The target is a bacterial YbhB/YbcL family Raf kinase inhibitor-like protein.

Target sequence: MSAVLVEGGRFHPEQVYNRSGCQGKNISPDLRWTPPPDATRSLAVTMFDPDAPSGHGWWHWAIFNLPPQTRNLPAGAGSPGRARTLGTAVRQARNDFGDTGYSGPCPPAGDHPHRYVITVYALDVPEVTAAQKTLNAAAVASELERHSLAKTTLTAGYGG

Starting minibinder sequence: RLRPISAREAMMRGLALRPSRPLTPEQLAELNLEPVPSRDSSWFVVRQREPDGSPPANRPTLRDLEEYLERFGGIRLYADAD

Predicted structure:
Amino acid sequence: MSAVLVEGGRFHPEQVYNRSGCQGKNISPDLRWTPPPDATRSLAVTMFDPDAPSGHGWWHWAIFNLPPQTRNLPAGAGSPGRARTLGTAVRQARNDFGDTGYSGPCPPAGDHPHRYVITVYALDVPEVTAAQKTLNAAAVASELERHSLAKTTLTAGYGG
Amino acid sequence: RLRPISAREAMMRGLALRPSRPLTPEQLAELNLEPVPSRDSSWFVVRQREPDGSPPANRPTLRDLEEYLERFGGIRLYADAD
């Protein structure tokens, strides 16, 4: 399994966060991937900034319980309305901004460019149910690792 | 010398922060703020790790900090000027 951003390896201004001093449109990127392992029961996608500081990172997005036949997330899939069109079981976690779904890049002014690591998981369960007790993206990502059959990452930059 | 900082900068850079007025122990716990050992009792950081290095069970969000600062009449945050 491998993944690509449809528009290359850098974030566009429309994909930037739209609050807290950032003036983007907060539109999640268009993502696609090659077929996962045959045993896949569901898919998930996360976005994580390891450069948000002190090495603790910043969770931007976790969307999960995607049907195993899913091959892409269209632009804007990280909004509540669009995510529901991908499947009735599809859910999104609360990210480190406090939003449910996608929140785009918003690195502090003056920082070096940040890396944003996007991971696509192929999971051995049809639904991640333990995440319902703690709906934050970090807890969801931990559960995704526990159920992962395969994963692929790509990194896009923003800032500087 | 002190400079004003935003909640976003404080959390995303992991800065030691000084609130414009004292916070109660309950408020500090709710916001996951811990004292900075090398400084007086008016300096804090947002706790990023449990003592064992794992992420904190109560993970604060930027929205939580922003809403808290506004709710109580606009608490301002400060950091060292450099």

All structures and outcomes below came from computational prediction, and none was measured in a lab.

Mutant 1 put Arg59Tyr + Glu66His into the starting binder, the initial template, and predicted affinity decreased sharply. Binder Arg59, in a loop, had formed a salt bridge with target Asp96 and rested against target Ala138, while Glu66, in the binder's third helix, had hydrogen-bonded to target Ser20. The mutant could not be placed reliably on the target. Tyrosine has no positive charge to offer an aspartate, which may have mattered, but the two substitutions could not be judged separately.

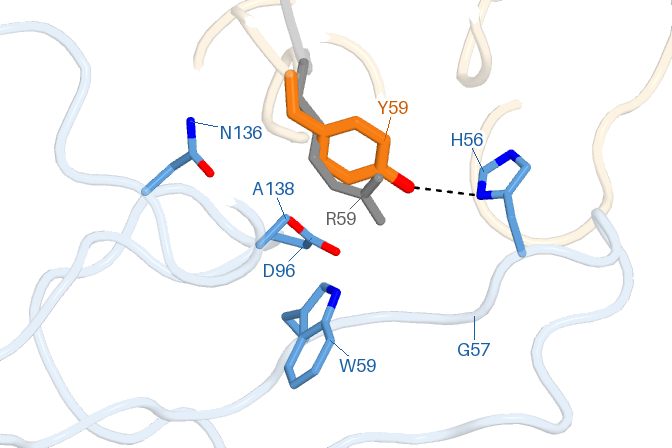
Arg59Tyr is shown near target His56, Asp96 and Ala138, with the old side chain gray, the new one orange and the target's residues blue. Dashes in these pictures mark polar contacts in a single prediction; the description keeps to bonds found in a majority of the models.

Mutant 2, Gln48Ala + Glu66Arg, was a much poorer predicted binder. Ala48, in a binder loop, still touched target His56 as the glutamine had, and Arg66 kept the hydrogen bond to target Ser20. Binder Arg59 left target Ala138, but it and binder Arg63 gained backbone hydrogen bonds, so the contacts did not explain the drop. Losing the negative charge at position 66, in an already arginine-rich interface, was one possible cause.

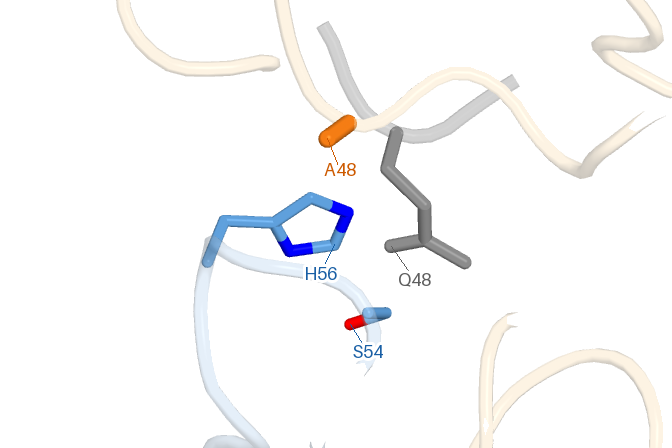
Gln48Ala is shown with target Ser54 and His56.

With Arg13Ile + Thr61Ile + Glu66Gln in mutant 3, the modelled interaction got far weaker, and no dependable binding arrangement emerged. Arg13, in the binder's first helix, had lain against target Pro53 and Pro108, hydrogen-bonded to the backbone of Ala109 and formed a salt bridge with Asp111. An isoleucine side chain can make neither polar interaction. The mutant also put a bulkier group at binder loop position 61, beside target Asp96 and Gly98, and removed the charge at 66, so any of the three could have contributed.

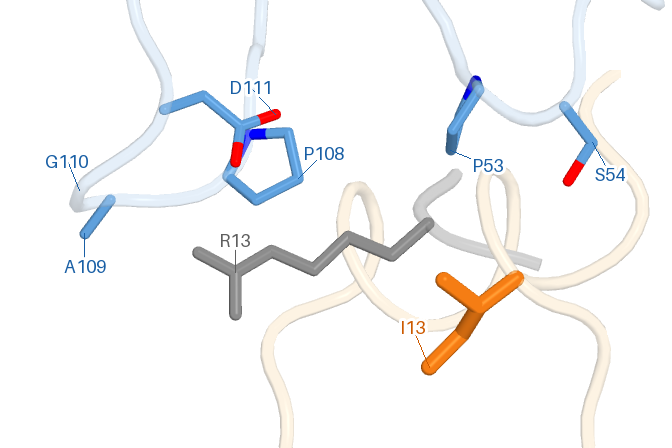
Arg13Ile is laid onto the template's pose, near target Pro53, Pro108, Ala109 and Asp111.

The predicted effect of mutant 4, Arg13Lys + Leu62Val, was strongly negative. Binder Lys13 still met both target prolines but lost the bonds to Ala109 and Asp111, and binder Arg8 lost its hydrogen bond to the target's Pro107 backbone. Val62, in the third helix, retained leucine's contacts with target Trp58 and Phe97 and its backbone hydrogen bond to Asp96. This suggested that position 13 needed the reach and branched hydrogen-bonding group of arginine as well as its charge, although the smaller valine may also have fitted less snugly.

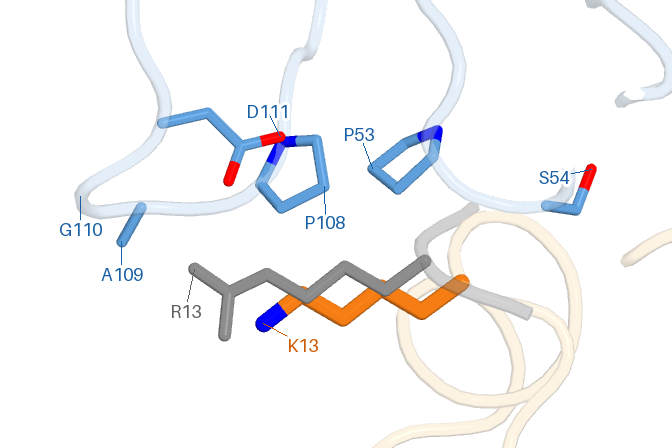
Arg13Lys is shown with target Pro53, Pro108, Ala109 and Asp111.

Mutant 5 carried Asn58Arg + Leu65Met, and predicted affinity increased. Neither binder position, 58 in a loop or 65 in the third helix, touched the target consistently before or after. The only contact change was that binder Arg59 left target Ala138, which did not account for a gain. An indirect effect on the binder's shape was possible. Both substitutions were carried forward, and this mutant became the template.

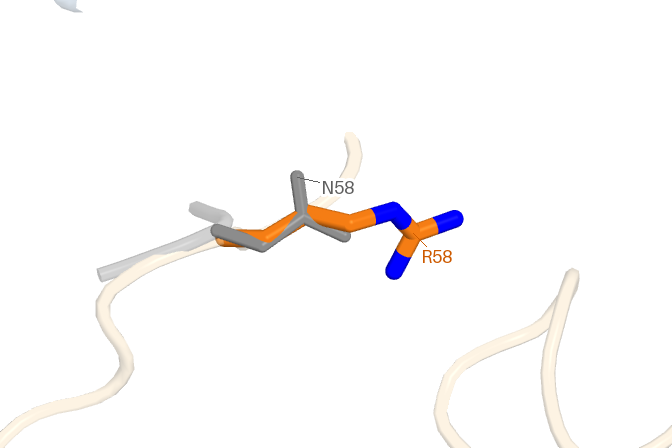
Asn58Arg is shown, with no target residue close enough to draw.

Leu15Ile + Glu50Ala, mutant 6, left predicted affinity about the same. Both sites were in binder loops and lacked a lasting contact with the target in either form. Binder Arg59 picked up a contact with target His56 without any clear benefit, and the template was retained.

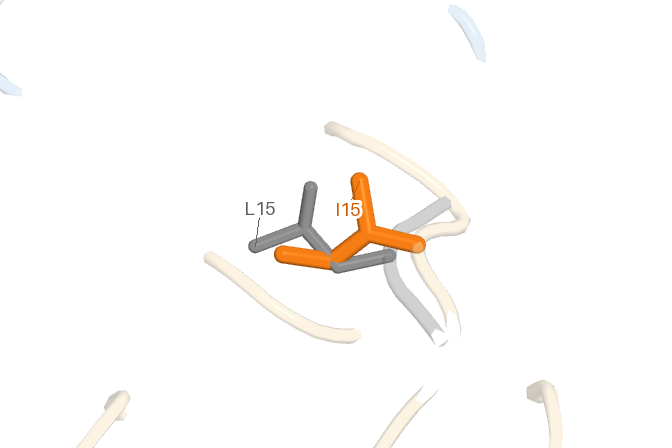
Leu15Ile is shown, with no target residue within drawing range.

For mutant 7, Ser38Asp + Ser42Thr, the predicted effect was neutral. These binder loop residues did not engage the target before or after, and the interface contacts were unaltered. That probably explained why the added charge and methyl group were tolerated. Neither substitution was kept.

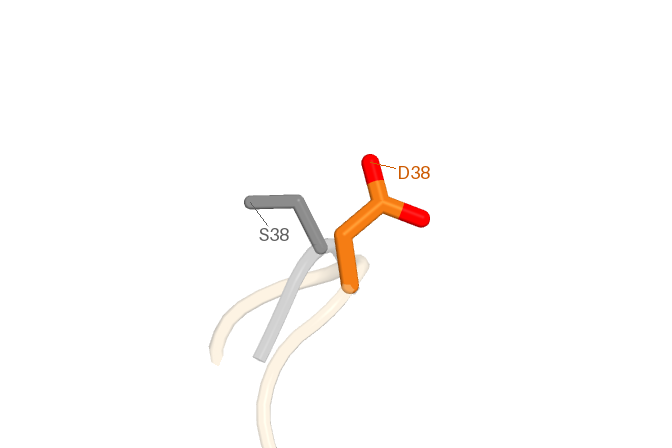
Ser38Asp is shown, with no target residue near enough to include.

Mutant 8, Arg8Gln + Glu66Trp, made the modelled interaction much weaker. From the binder's first helix, Arg8 had lain against target Cys106 and hydrogen-bonded to the backbones of Ser20, Cys106 and Pro107. Arginine is well suited to bridging backbone carbonyls, and the shorter, neutral glutamine probably could not span them. However, Trp66 also put a large ring in place of the glutamate that had bonded to target Ser20. The predicted complex was too uncertain to show what either new side chain did.

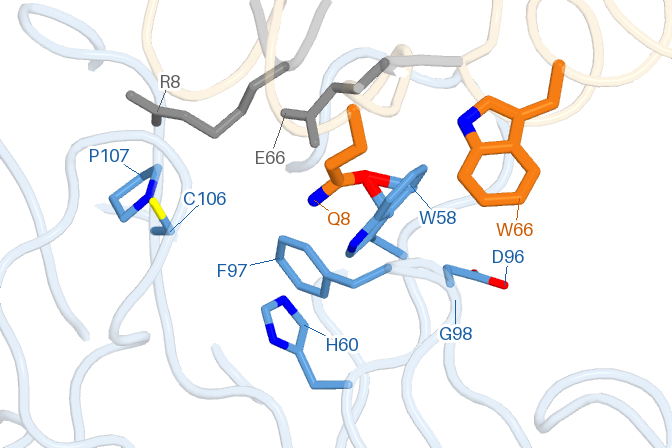
Arg8Gln and Glu66Trp are shown with target residues including Trp58, Phe97, Cys106 and Pro107.

Predicted affinity fell steeply with mutant 9, Arg13Glu + Arg59Lys + Glu66Thr, which had no trustworthy placement on the target. In the template, binder Arg13 had paired with target Asp111 and binder Arg59 with target Asp96. Glutamate at 13 would be expected to repel its former partner, while lysine at 59 kept the charge but with less reach. Binder Glu66, bonded to target Ser20, was replaced as well, leaving the individual costs unknown.

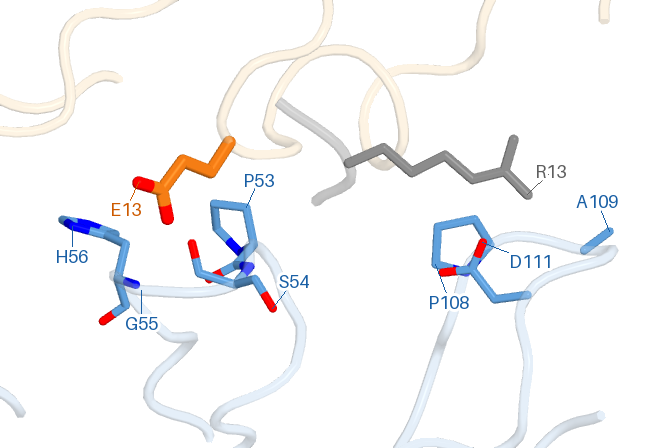
Arg13Glu is overlaid on the template's pose, near target Pro53, Pro108, Ala109 and Asp111.

Mutant 10, Leu17Phe + Pro56Leu, was a better predicted binder. Position 17, in the binder's second strand, and position 56, in a loop, made no persistent target contact with either the old or the new residues. Elsewhere, binder Gln48 gained a backbone hydrogen bond to target His56, and binder Arg59 bonded to the target's Gly57 backbone and returned to Ala138. Removing a rigid proline may have let the loop settle differently, though Phe17 could equally have helped through the fold. The pair was carried into the new template.

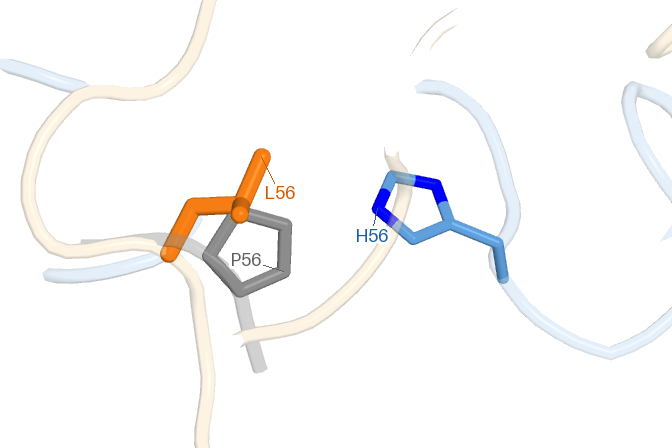
Binder Pro56Leu is shown with target His56.

The modelled interaction was essentially unchanged in mutant 11, Ser38Asp + Pro60Leu. Binder position 38 again stayed clear of the target. Pro60, in a binder loop, had only grazed target Asp96, and leucine made no regular contact. Binder Arg13 moved into closer contact with target Asp111, while binder Arg59 lost its hydrogen bond to target Gly57. These small shifts may have offset each other, and the template stayed as it was.

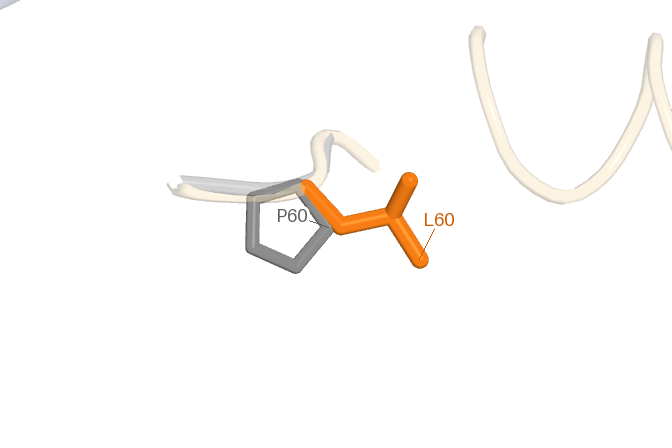
Pro60Leu is shown, with no target residue close enough to appear.

Mutant 12 combined Arg13Glu + Arg59Lys + Leu62Gln, and the predicted effect was severely negative, with no credible bound structure. It repeated the arginine replacements of mutant 9 but kept binder Glu66, so that earlier loss need not have come from position 66. Here the binder also traded Leu62, nestled against target Trp58 and Phe97, for a polar amide. Both salt bridges to the target's aspartates and a hydrophobic contact were therefore put at risk together.

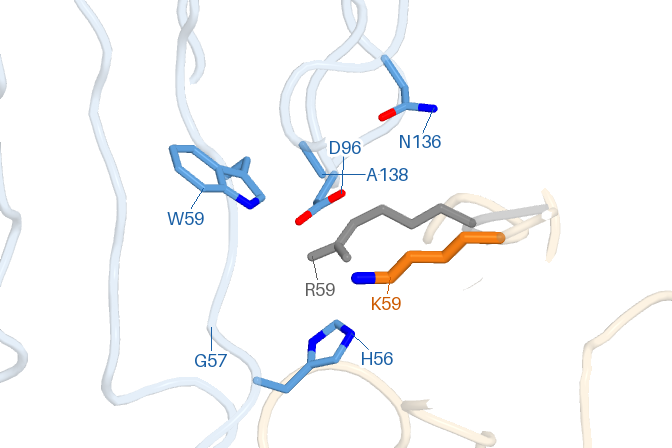
Arg59Lys is laid onto the template's pose, near target Gly57, Asp96 and Ala138.

With mutant 13, Leu15Ile + Asn32Gln + Pro60Leu, the modelled interaction got stronger. None of the new binder loop residues held a contact with the target. Next to position 60, however, binder Arg59 came to rest against target His56 and hydrogen-bonded to its backbone, and binder Thr61 gained a hydrogen bond to target Arg94. Binder Gln48 gave up its backbone bond to His56. Leu15Ile and Pro60Leu had each appeared in a neutral mutant, but with other partners, so Asn32Gln could not be singled out. All three went forward in the template.

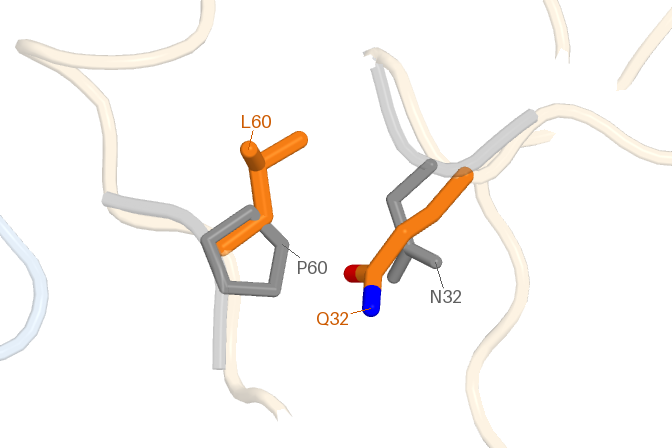
Pro60Leu and Asn32Gln are shown, with no target residue in drawing range.

Predicted affinity decreased for mutant 14, Arg49Gln + Thr61Ala. Arg49, in a binder loop, had hydrogen-bonded to the target's Gly55 backbone, whereas glutamine merely brushed target His56. Binder Thr61 had bonded to target Arg94 and fitted against Arg94, Asp96 and Gly98, but alanine, lacking the hydroxyl and branch, touched only Asp96. Binder Arg59 also lost its hold on target His56, and binder Arg63 its bond to target Tyr17. Trimming these side chains seemed to loosen the surrounding polar network, and the mutant was not kept.

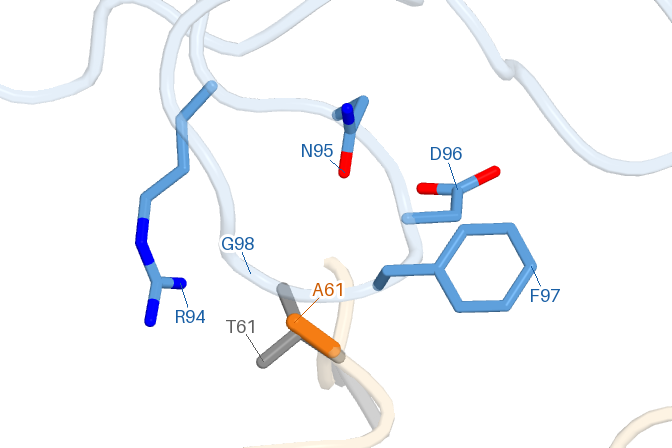
Thr61Ala is shown with target Arg94, Asp96 and Gly98.

Mutant 15, Met11Val + Gln48His + Arg59Asn, was a far poorer predicted binder. Val11, in the first helix, still touched target Trp58, and binder His48 kept target His56 but lost Pro53. Binder Asn59 only skimmed target Asp96 and Asn136, giving up the salt bridge, the backbone bonds to His56 and Gly57, and the contact with Ala138. The first helix's contacts shifted too, with Met12 leaving target Ala52 and Phe97 and Arg13 losing its bond to target Ala109. The short, uncharged residue at 59 was a likely contributor, though it was not tested alone.

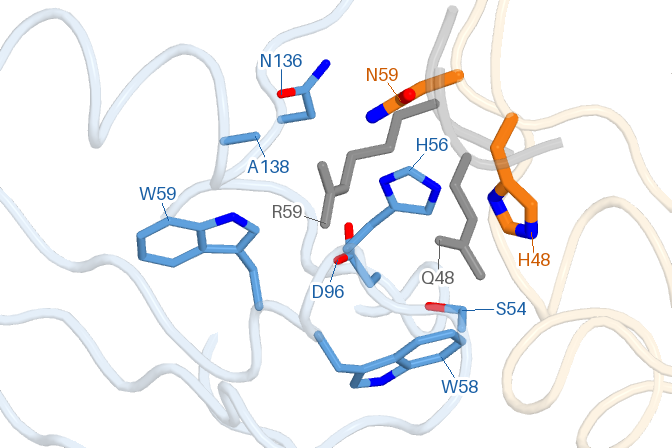
Arg59Asn and Gln48His are shown with target residues including His56, Trp58, Asp96 and Asn136.

The predicted effect of Arg59Gln + Thr61Ser, mutant 16, was heavily negative. Binder Gln59 made only glancing contact with target Asp96, losing arginine's salt bridge and its links to His56, Gly57 and Ala138. Binder Ser61 preserved the hydrogen bond to target Arg94 but not threonine's close fit against Arg94, Asp96 and Gly98. Together with the other variants, this suggested that position 59 needed arginine's length, charge and hydrogen-bond donors, and that position 61 benefited from having both a hydroxyl and a methyl group.

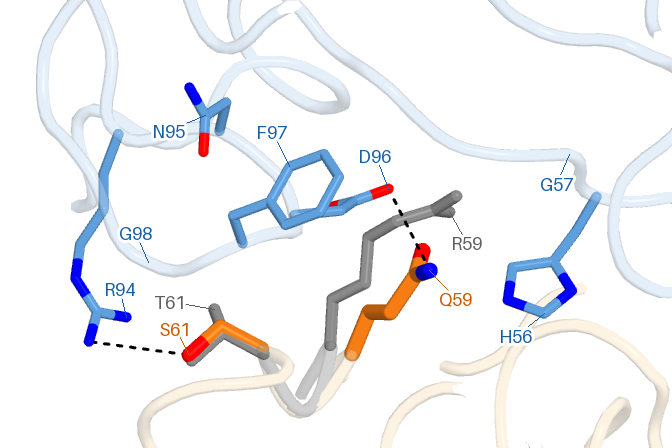
Arg59Gln and Thr61Ser are shown with target His56, Gly57, Arg94, Asp96 and Gly98.

Mutant 17, Met11Glu + Arg63Glu, produced a large decrease in predicted affinity. Binder Met11 had lain against target Trp58. Arg63, in the binder's third helix, had hydrogen-bonded to target Tyr17 and Ser20, made a backbone bond with Phe97, and rested against Arg19, Phe97 and Gly98. Its closeness to the like-charged Arg19 might have made glutamate look attractive, but the binder adopted a different pose in which neither glutamate engaged the target. A charge beside the tryptophan and the loss of arginine's bonds were both plausible causes.

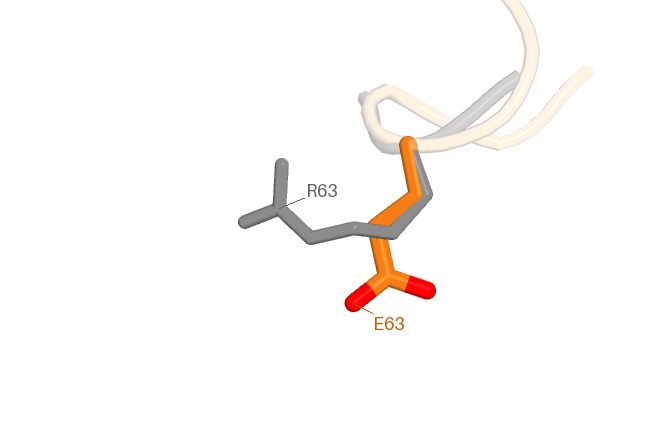
Arg63Glu is shown with the old binder laid onto the new pose and no target residue close enough to draw.

The best design overall was mutant 13, which had accumulated Leu15Ile + Leu17Phe + Asn32Gln + Pro56Leu + Asn58Arg + Pro60Leu + Leu65Met. It was a much better predicted binder than the starting design, and its interface was modelled with confidence.

Final sequence: RLRPISAREAMMRGIAFRPSRPLTPEQLAELQLEPVPSRDSSWFVVRQREPDGSPLARRLTLRDMEEYLERFGGIRLYADAD

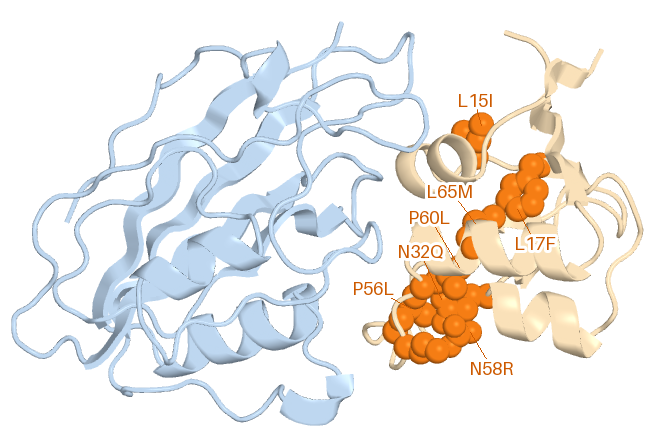
The whole final complex is shown with the target pale blue, the binder pale orange and the side chains that differ from the start as orange spheres.

Against this mostly loop-built target surface, the predictions favored arginines that reached backbone atoms and acidic side chains. These were binder Arg8 at target Ser20, Cys106 and Pro107, binder Arg13 at target Ala109 and Asp111, and binder Arg59 at target His56, Gly57 and Asp96. They also favored hydrophobic binder residues around target Trp58, namely Met11, Leu62 and Met12, the last never varied. Binder Thr61 and Asp64 supplied a hydroxyl and a negative charge to target Arg94, binder Arg63 bonded to target Tyr17 and Ser20, and binder Gln48 and Arg49 lay along the target loop from Pro53 to His56.

The predictions argued against shortening those arginines or reversing their charge, resizing Thr61, or putting polar groups against target Trp58. Replacing binder Glu66 also always accompanied a large predicted loss, although its bond to target Ser20 was absent from the final model. Because substitutions always came in groups, these preferences remained inferences. What the predictions favored most clearly was keeping the contacting side chains and varying the binder positions around them.